# Mutating a minibinder against a HEPN domain-containing protein

The target was a HEPN domain-containing protein.

Target sequence: MKEEVVLRWLKKAENDLKTVKHLLILEDAPTDVIAFHCQQAVEKYFKAYLTQVDVRVKKTHDLETILALCIEKDKKFERLDKDGIYELTFYAVEIRYPEEYIELRIDEARALYETAKEVKEFVVERLREKGLRW

Starting binder: NLEALEARMEQLRRDIARFERQVAENSALAERSGGAPREQAVFRTRVYGNLLGVTQRRLARTEEEYRRAAQ

The predicted pose of the binder on its target:
């Protein structure tokens, strides 16, 4: 039951990363869409971990708040590179205000993808340490 | 090359100025607001403040790349 919910989060997060991987191939890659899916992936990986450790998360897209909950459960989460997470938080919550819009270059979008992959690898390792297999 | 790095540094400096303004404006708004408007202003202050830090670190790395390329 709980493990099934965790695995669903992981599958949905992986689909976001798969989408980003394919979008990055495009010559005129839509960097705002890439950033959105990177943010979605990171959110879902954190929620997968929080589900495994029995933490309920209010409906929020604020990655900084979600990460703080992860850190409270396991200080190792402080090792994650927070700069990418801060940037993704902006894309999760602020992109709807045109005058605050930031145009991402392709190399910046690739860096967000690397941040999302780092979070994936980190969360997967934490889940395996808790005995989850898939 | 150097010209591309110079353009990138100038864009990052413009972004920094914009984010500094957003931090100042939202901080002031939070101090004079209550309820939901205050909560949003406090949240925006945090988000733009963190993004300002990210952009400043990015500028520093780009400046270092420029110095290396200029030698």
């Amino acid at each position: 039951m709980k493990e099934e919910v965790v695995l669903r989060w992981l599958k949905k997060a992986e689909n976001d990363l798969k989408t980003v991987k394919h979008l990055l191939i495009l010559e005129d890659a839509p960097t705002d869409v890439i950033a959105f899916h990177c943010q979605q992936a990171v959110e879902k990986y954190f929620k997968a971990y929080l589900t495994q450790v029995d933490v309920r998360v209010k409906k929020t897209h604020d990655l900084e708040t979600i990460l703080a909950l992860c850190i409270e459960k396991d200080k190792k989460f402080e090792r994650l590179d927070k700069d990418g997470i801060y940037e993704l938080t902006f894309y999760a919550v602020e992109i709807r205000y045109p005058e605050e819009y930031i145009e991402l270059r392709i190399d910046e979008a690739r860096a967000l993808y690397e941040t999302a992959k780092e979070v994936k690898e980190f969360v997967v390792e934490r889940l395996r340490e808790k005995g989850l297999r898939w | 090359n150097l010209e591309a790095l110079e353009a990138r540094m100038e864009q990052l400096r413009r972004d920094i100025a914009r984010f500094e303004r957003q931090v100042a404006e939202n901080s002031a708004l939070a101090e004079r607001s209550g309820g939901a408007p205050r909560e949003q202003a406090v949240f925006r202050t945090r988000v733009y403040g963190n993004l300002l830090g990210v952009t400043q670190r990015r500028l520093a790395r780009t400046e270092e790349e420029y110095r290396r390329a200029a030698q």

All structures and binding outcomes here are computational predictions, and none has been measured.

## R46->N

The first design shortened R46, on the binder's second helix, to asparagine. The arginine had formed salt bridges with the target's D62 and E64.

This variant was predicted to perform far worse than its parent, the starting binder, and could not be placed reliably on the target. A short, neutral amide probably lacked both the reach and the charge to engage that acidic pair.

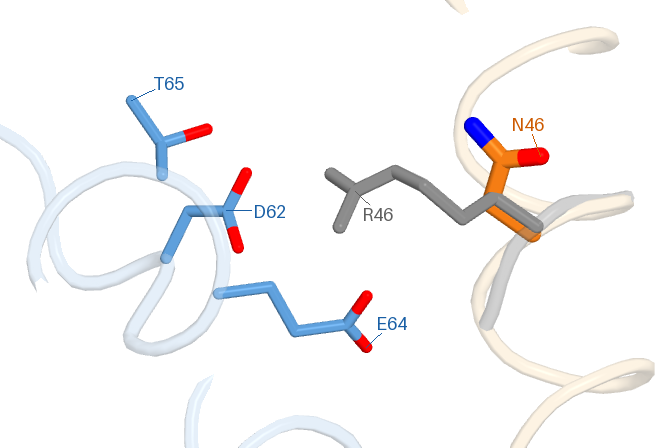
R46->N overlaid on the parent's pose, with the old side chain in gray, the new one in orange and target residues D62, E64 and T65 in blue. Each close-up shows one of several predicted models, with close polar atoms joined by dashes; the text counts only contacts that most of the models share.

## R58->Y

Farther along the same helix, binder R58 paired with the target's E87. Tyrosine put an uncharged aromatic ring in its place.

The computed verdict was a large loss, with no convincing bound arrangement. Tyrosine can donate a hydrogen bond to a carboxylate, but the missing positive charge was a likely problem.

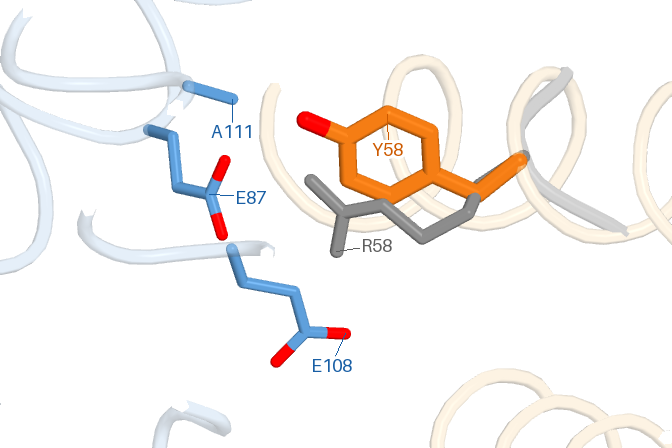
R58->Y laid onto the parent's pose, beside target residues E87, E108 and A111.

## V54->H

Binder V54, also on helix 2, rested against the target's D83 and Y86. This design replaced it with histidine.

Carrying V54->H, the binder was expected to attach much less firmly, and its position on the target became uncertain. The larger, more polar ring may have fitted poorly in a space that suited a compact valine.

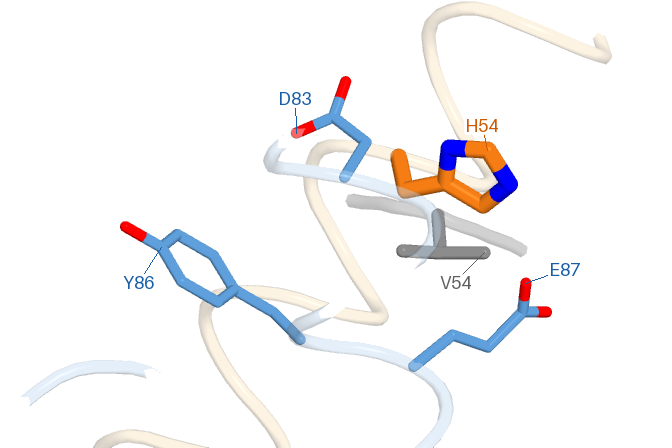
V54->H with target residues D83, Y86 and E87.

## V47->W

In the middle of helix 2, binder V47 lay against the target's F90. The mutation installed tryptophan, the largest side chain.

Predicted recognition of the target was far poorer, and no dependable complex emerged. The indole may have been too bulky to let the helix lie close to the target. The starting binder remained the parent.

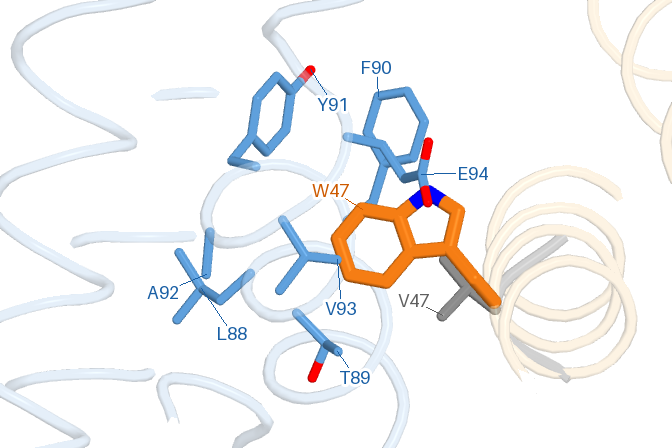
V47->W superimposed on the parent's pose, with target residues L88 through E94.

## R58->K

This design exchanged binder R58, the salt-bridge partner of target E87, for lysine.

Against the target, the variant was predicted to perform better than the parent. K58 kept the bridge to E87 and added one to target E108, which also gained a bridge from binder R8. Together with the tyrosine result, this suggested that the acidic patch favored a positive charge, with lysine placing it more suitably. R58->K was carried forward.

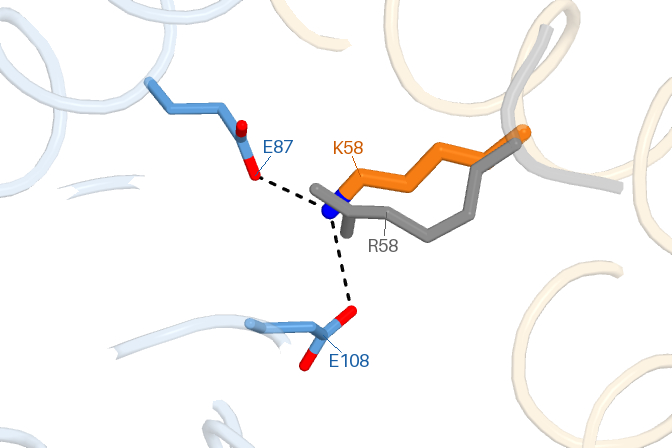
R58->K with target residues E87 and E108.

## V54->H on the K58 parent

In the new parent, binder V54 touched the target's D83, Y86 and E87. Histidine was substituted in this background too.

The modelled result was a heavy loss, again without a trustworthy placement. Seeing this in both backgrounds strengthened the inference that histidine's size or polarity did not suit the site.

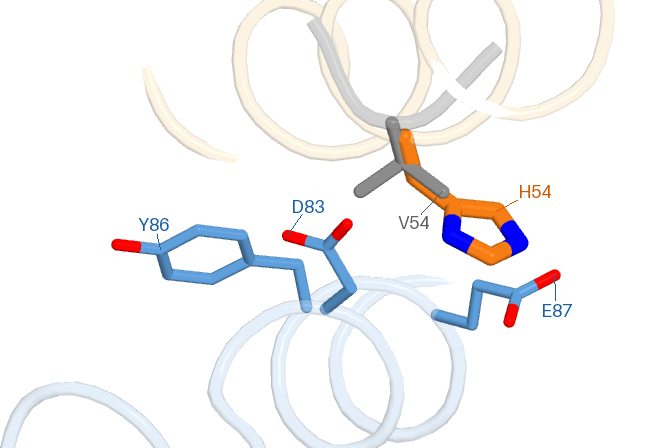
V54->H overlaid on the parent's pose, near target residues D83, Y86 and E87.

## L51->A

Binder L51, on helix 2, leaned on the target's E87 and F90. Alanine trimmed it to a methyl group.

With L51->A, the binder was expected to hold on about as firmly as before. A51 still touched F90 but no longer reached E87. Binder F19 picked up target F90 and binder V47 picked up target T89, while binder R8 lost its bridge to target E108. The extra packing may have compensated for the smaller side chain. The parent kept leucine.

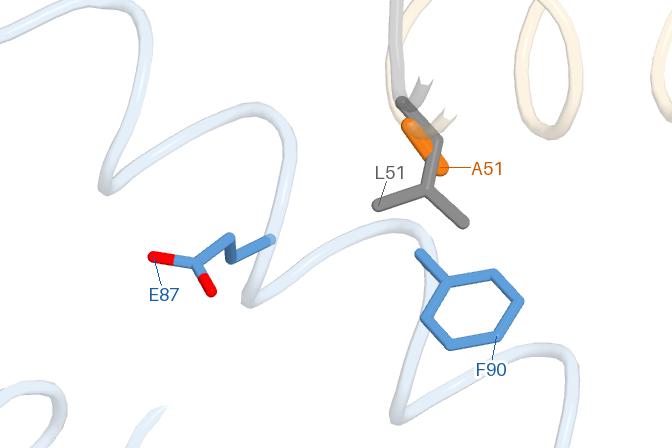
L51->A with target residues E87 and F90.

## N50->R

Next door, binder N50 made a hydrogen bond to the target's E64 and sat against its Y86. This design put arginine there.

Computed recognition was essentially unchanged. R50 formed a salt bridge with E64 and maintained the Y86 contact, so it seemed to do both of asparagine's jobs with no clear benefit from the charge. The mutation was not kept.

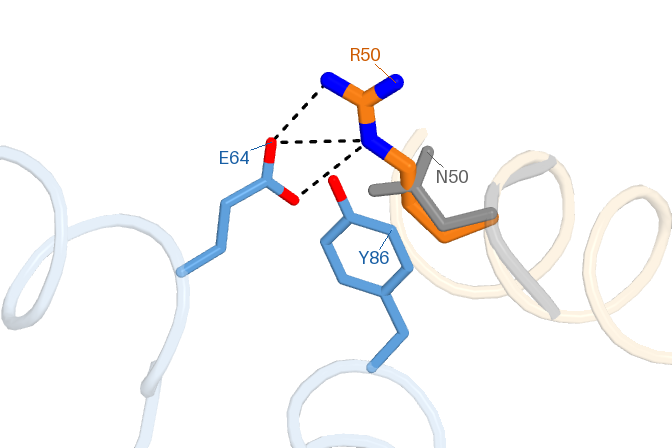
N50->R with target residues E64 and Y86.

## N50->I

Isoleucine put a branched hydrocarbon in place of binder N50, the amide that met target E64 and Y86.

This variant was predicted to fare far worse than the parent, and its binding geometry was unresolved. Unlike asparagine and arginine, isoleucine has no side-chain hydrogen-bond donor, so it may have left the E64 carboxylate without a partner.

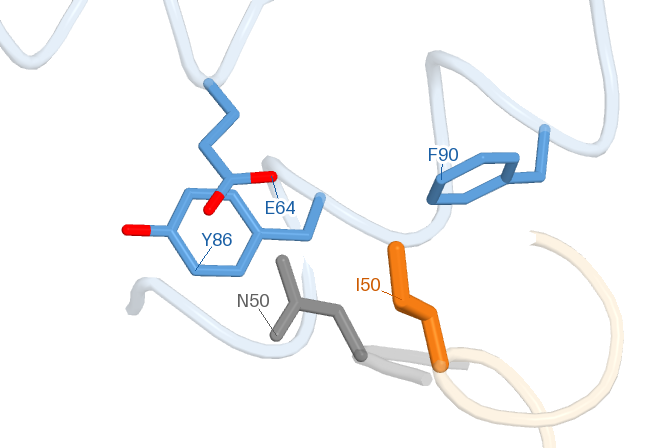
N50->I with target residues E64, Y86 and F90.

## R18->K + R57->Y

This design changed an arginine on each binder helix. R18, on helix 1, formed a salt bridge with target E100 and touched target I102, while R57, on helix 2, paired with target D83.

The prediction for the pair was a large loss, with no reliable bound structure. Lysine preserved a charge and tyrosine removed one, making the D83 bridge the natural suspect, but neither mutation was tried alone. Both were dropped.

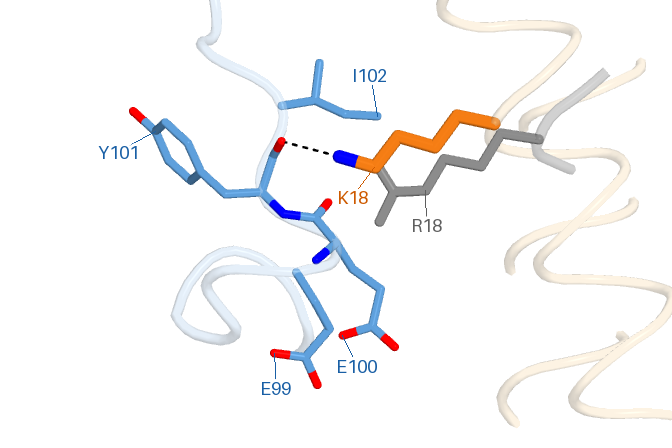
R18->K with target residues E99, E100, Y101 and I102.

## F19->L

Binder F19, on helix 1, contacted I102 in a target loop. Leucine kept the position hydrophobic while removing the ring.

Carrying F19->L, the binder was expected to attach more firmly. L19 still touched I102, and binder R18 gained a hydrogen bond to the backbone of target Y101. The smaller side chain perhaps let the helix settle more comfortably against the loop. This design became the parent.

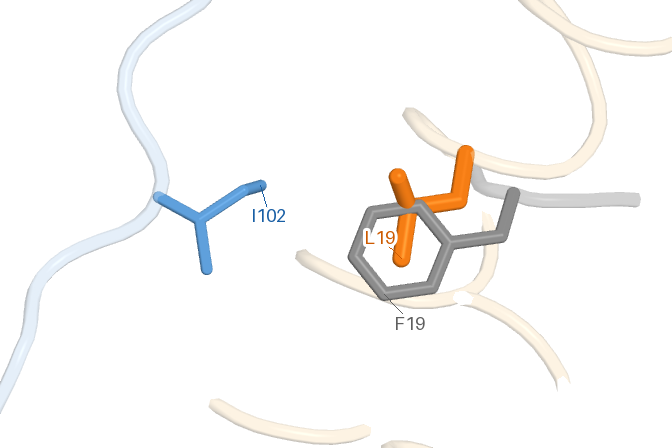
F19->L with target residue I102.

## N50->W

Binder N50 still hydrogen-bonded to target E64 and rested on target Y86. Here it became tryptophan.

Modelled recognition was much poorer. W50 lay against the target's E64, Y86 and T89, but the hydrogen bond was gone. Packing also disappeared between binder R46 and target E64, and between binder V54 and target Y86. The big ring probably disturbed its neighbors while failing to replace the polar interaction, and the parent kept N50.

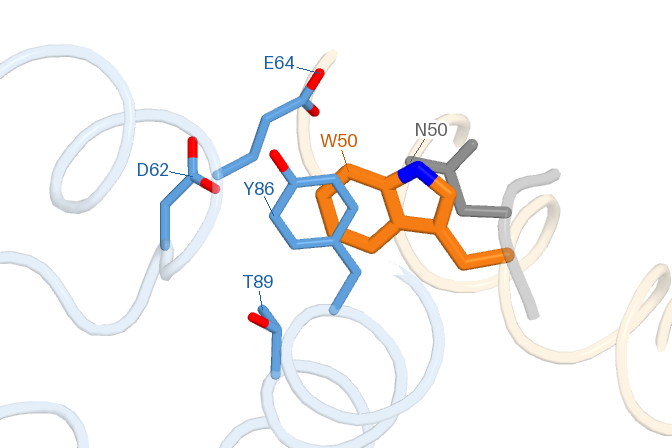
N50->W with target residues D62, E64, Y86 and T89.

## V47->Y + N50->M

These mutations sat a turn apart on binder helix 2. V47 had touched the target's T89 and F90, and N50 had engaged its E64 and Y86.

The double variant was predicted to perform far below the parent and had no well-defined place on the target. Either change could have been responsible, since tyrosine brought bulk to position 47, as tryptophan had, and methionine offered E64 no hydrogen-bond donor.

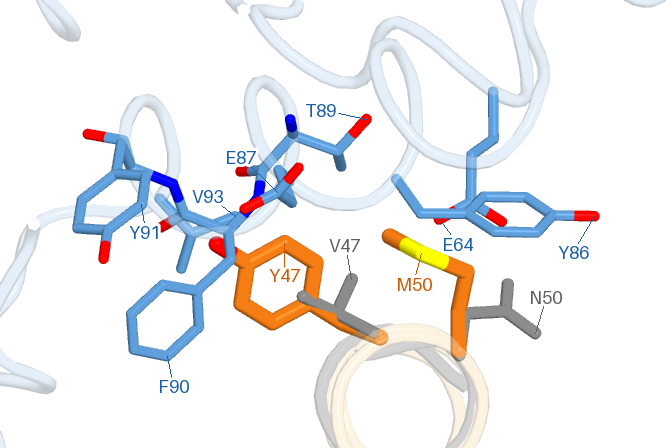
V47->Y + N50->M laid onto the parent's pose, with target residues including E64, Y86, T89 and F90.

## L51->M

Binder L51, in contact with target E87 and F90, was changed to the longer, unbranched methionine.

The computed verdict was a gain. M51 retained both contacts and reached target Y91, while binder L19 now met target F90. Since alanine had been tolerated here, leucine may have been adding little, whereas flexible methionine could follow the aromatic surface farther. L51->M joined the parent.

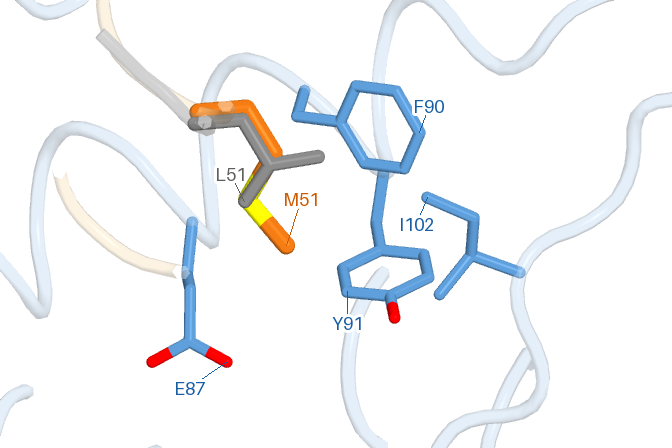
L51->M with target residues E87, F90, Y91 and I102.

## R8->Y + R18->Y

Two arginines on binder helix 1 became tyrosines. R8 had bridged to target E108 while lying against the like-charged target R105. R18 only grazed the target's E99 through I102.

The resulting binder was expected to attach with about equal firmness. Y8 touched R105 and E108 and hydrogen-bonded to the latter. Y18 rested on E100 and I102, with a hydrogen bond to the E100 backbone. New contacts and reduced repulsion may have balanced the lost salt bridge. Neither mutation was retained.

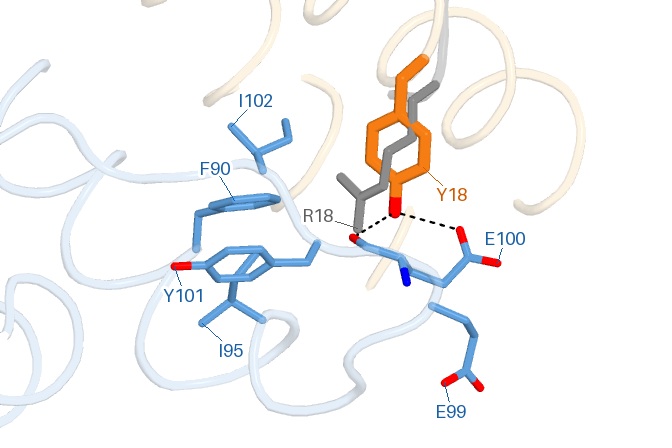
R18->Y with target residues F90, I95 and E99 through I102.

## D15->L + Y48->V

Binder D15, on helix 1, touched target I102, and binder Y48, on helix 2, lay against target F90. They became leucine and valine, respectively.

Predicted recognition stayed about level. L15 kept the I102 contact, but V48 only brushed target F90 and E94. Binder Q11 and Q40 gained hydrogen bonds to target R105 and Y97, respectively. Meanwhile, binder E25 approached the like-charged target E100, and binder R8, L19 and R46 each lost some packing. These shifts may have cancelled out, and the parent was unchanged.

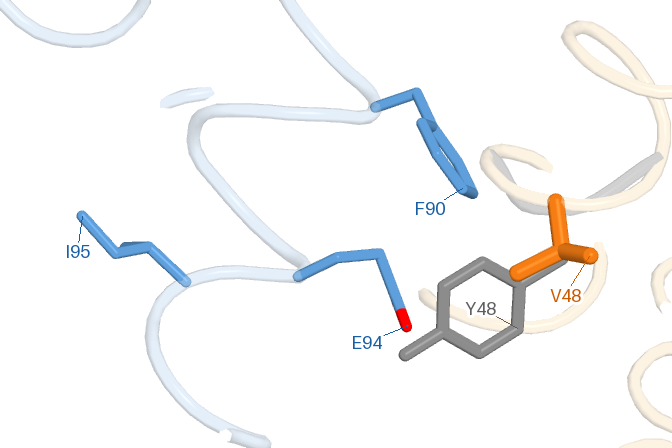
Y48->V with target residues F90, E94 and I95.

## D15->N + R18->I

This design removed two opposite charges from binder helix 1. D15 had contacted target I102, while R18 skimmed the target's E99 through I102.

The variant was predicted to outperform the parent. N15 stayed against I102, and I18 settled onto E100 and I102. Isoleucine may have offered a snugger surface than a mobile arginine, and asparagine may have eased repulsion near this acidic stretch, but their contributions could not be separated. Both were carried forward.

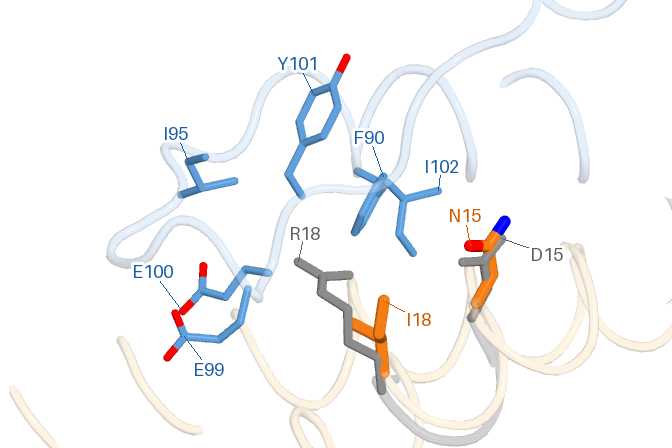
D15->N + R18->I with target residues F90, I95 and E99 through I102.

## L19->M + N50->L

Binder L19, which touched target F90 and I102, became methionine. Binder N50, the partner of target E64 and Y86, became leucine.

The modelled outcome was a large loss. M19 retained only I102, and L50 only Y86. Binder V47 also lost target T89, although binder R44 gained a bridge to target E94 and no longer sat close to target R96. The missing E64 hydrogen bond fitted the pattern at position 50, but L19->M could have contributed. The pair was not kept.

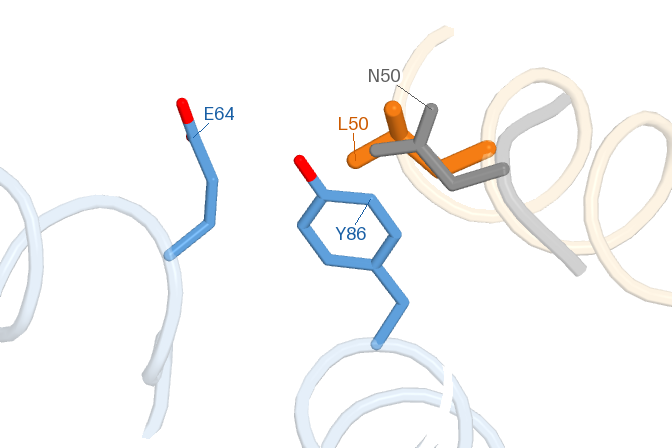
N50->L with target residues E64 and Y86.

## The best design and what this target wants

The best design combined D15->N + R18->I + F19->L + L51->M + R58->K. It ranked far above the start in the predictions, with a confidently modelled interface.

Its sequence: NLEALEARMEQLRRNIAILERQVAENSALAERSGGAPREQAVFRTRVYGNMLGVTQRKLARTEEEYRRAAQ

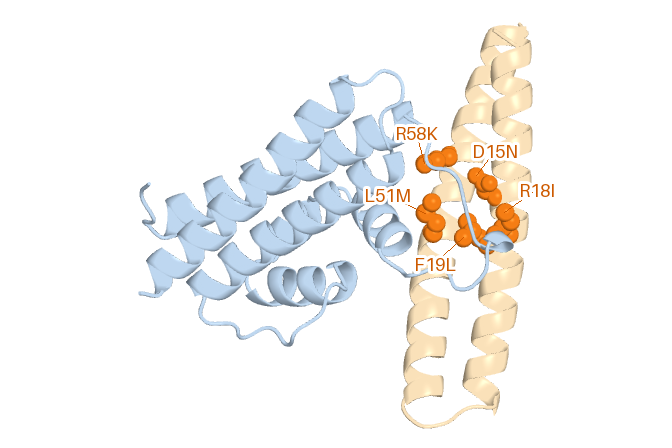
The whole final complex, with the target in pale blue, the binder in pale orange and the side chains that differ from the start as orange spheres.

The predictions favored positive charges along binder helix 2, facing the target's acids: R46 for D62 and E64, R57 for D83, and K58 for E87 and E108. Binder position 50 did best with a polar donor for target E64, either asparagine or arginine.

Among those polar anchors, the favored packing came from compact valines at binder positions 47 and 54 and a methionine at 51, which reached target F90 and Y91. Binder F43 also sat against target D62 and V93, but was never varied. On helix 1, the models preferred leucine to phenylalanine at 19, and N15 together with I18, all meeting target I102. Binder positions 8 and 48 appeared more tolerant, though each was changed only as part of a pair.

The predictions argued against neutral replacements at binder positions 46 and 58, tryptophan at 47, histidine at 54 and hydrophobic side chains at 50. Removing the charge at 57 looked risky too, although that evidence came from a double mutation.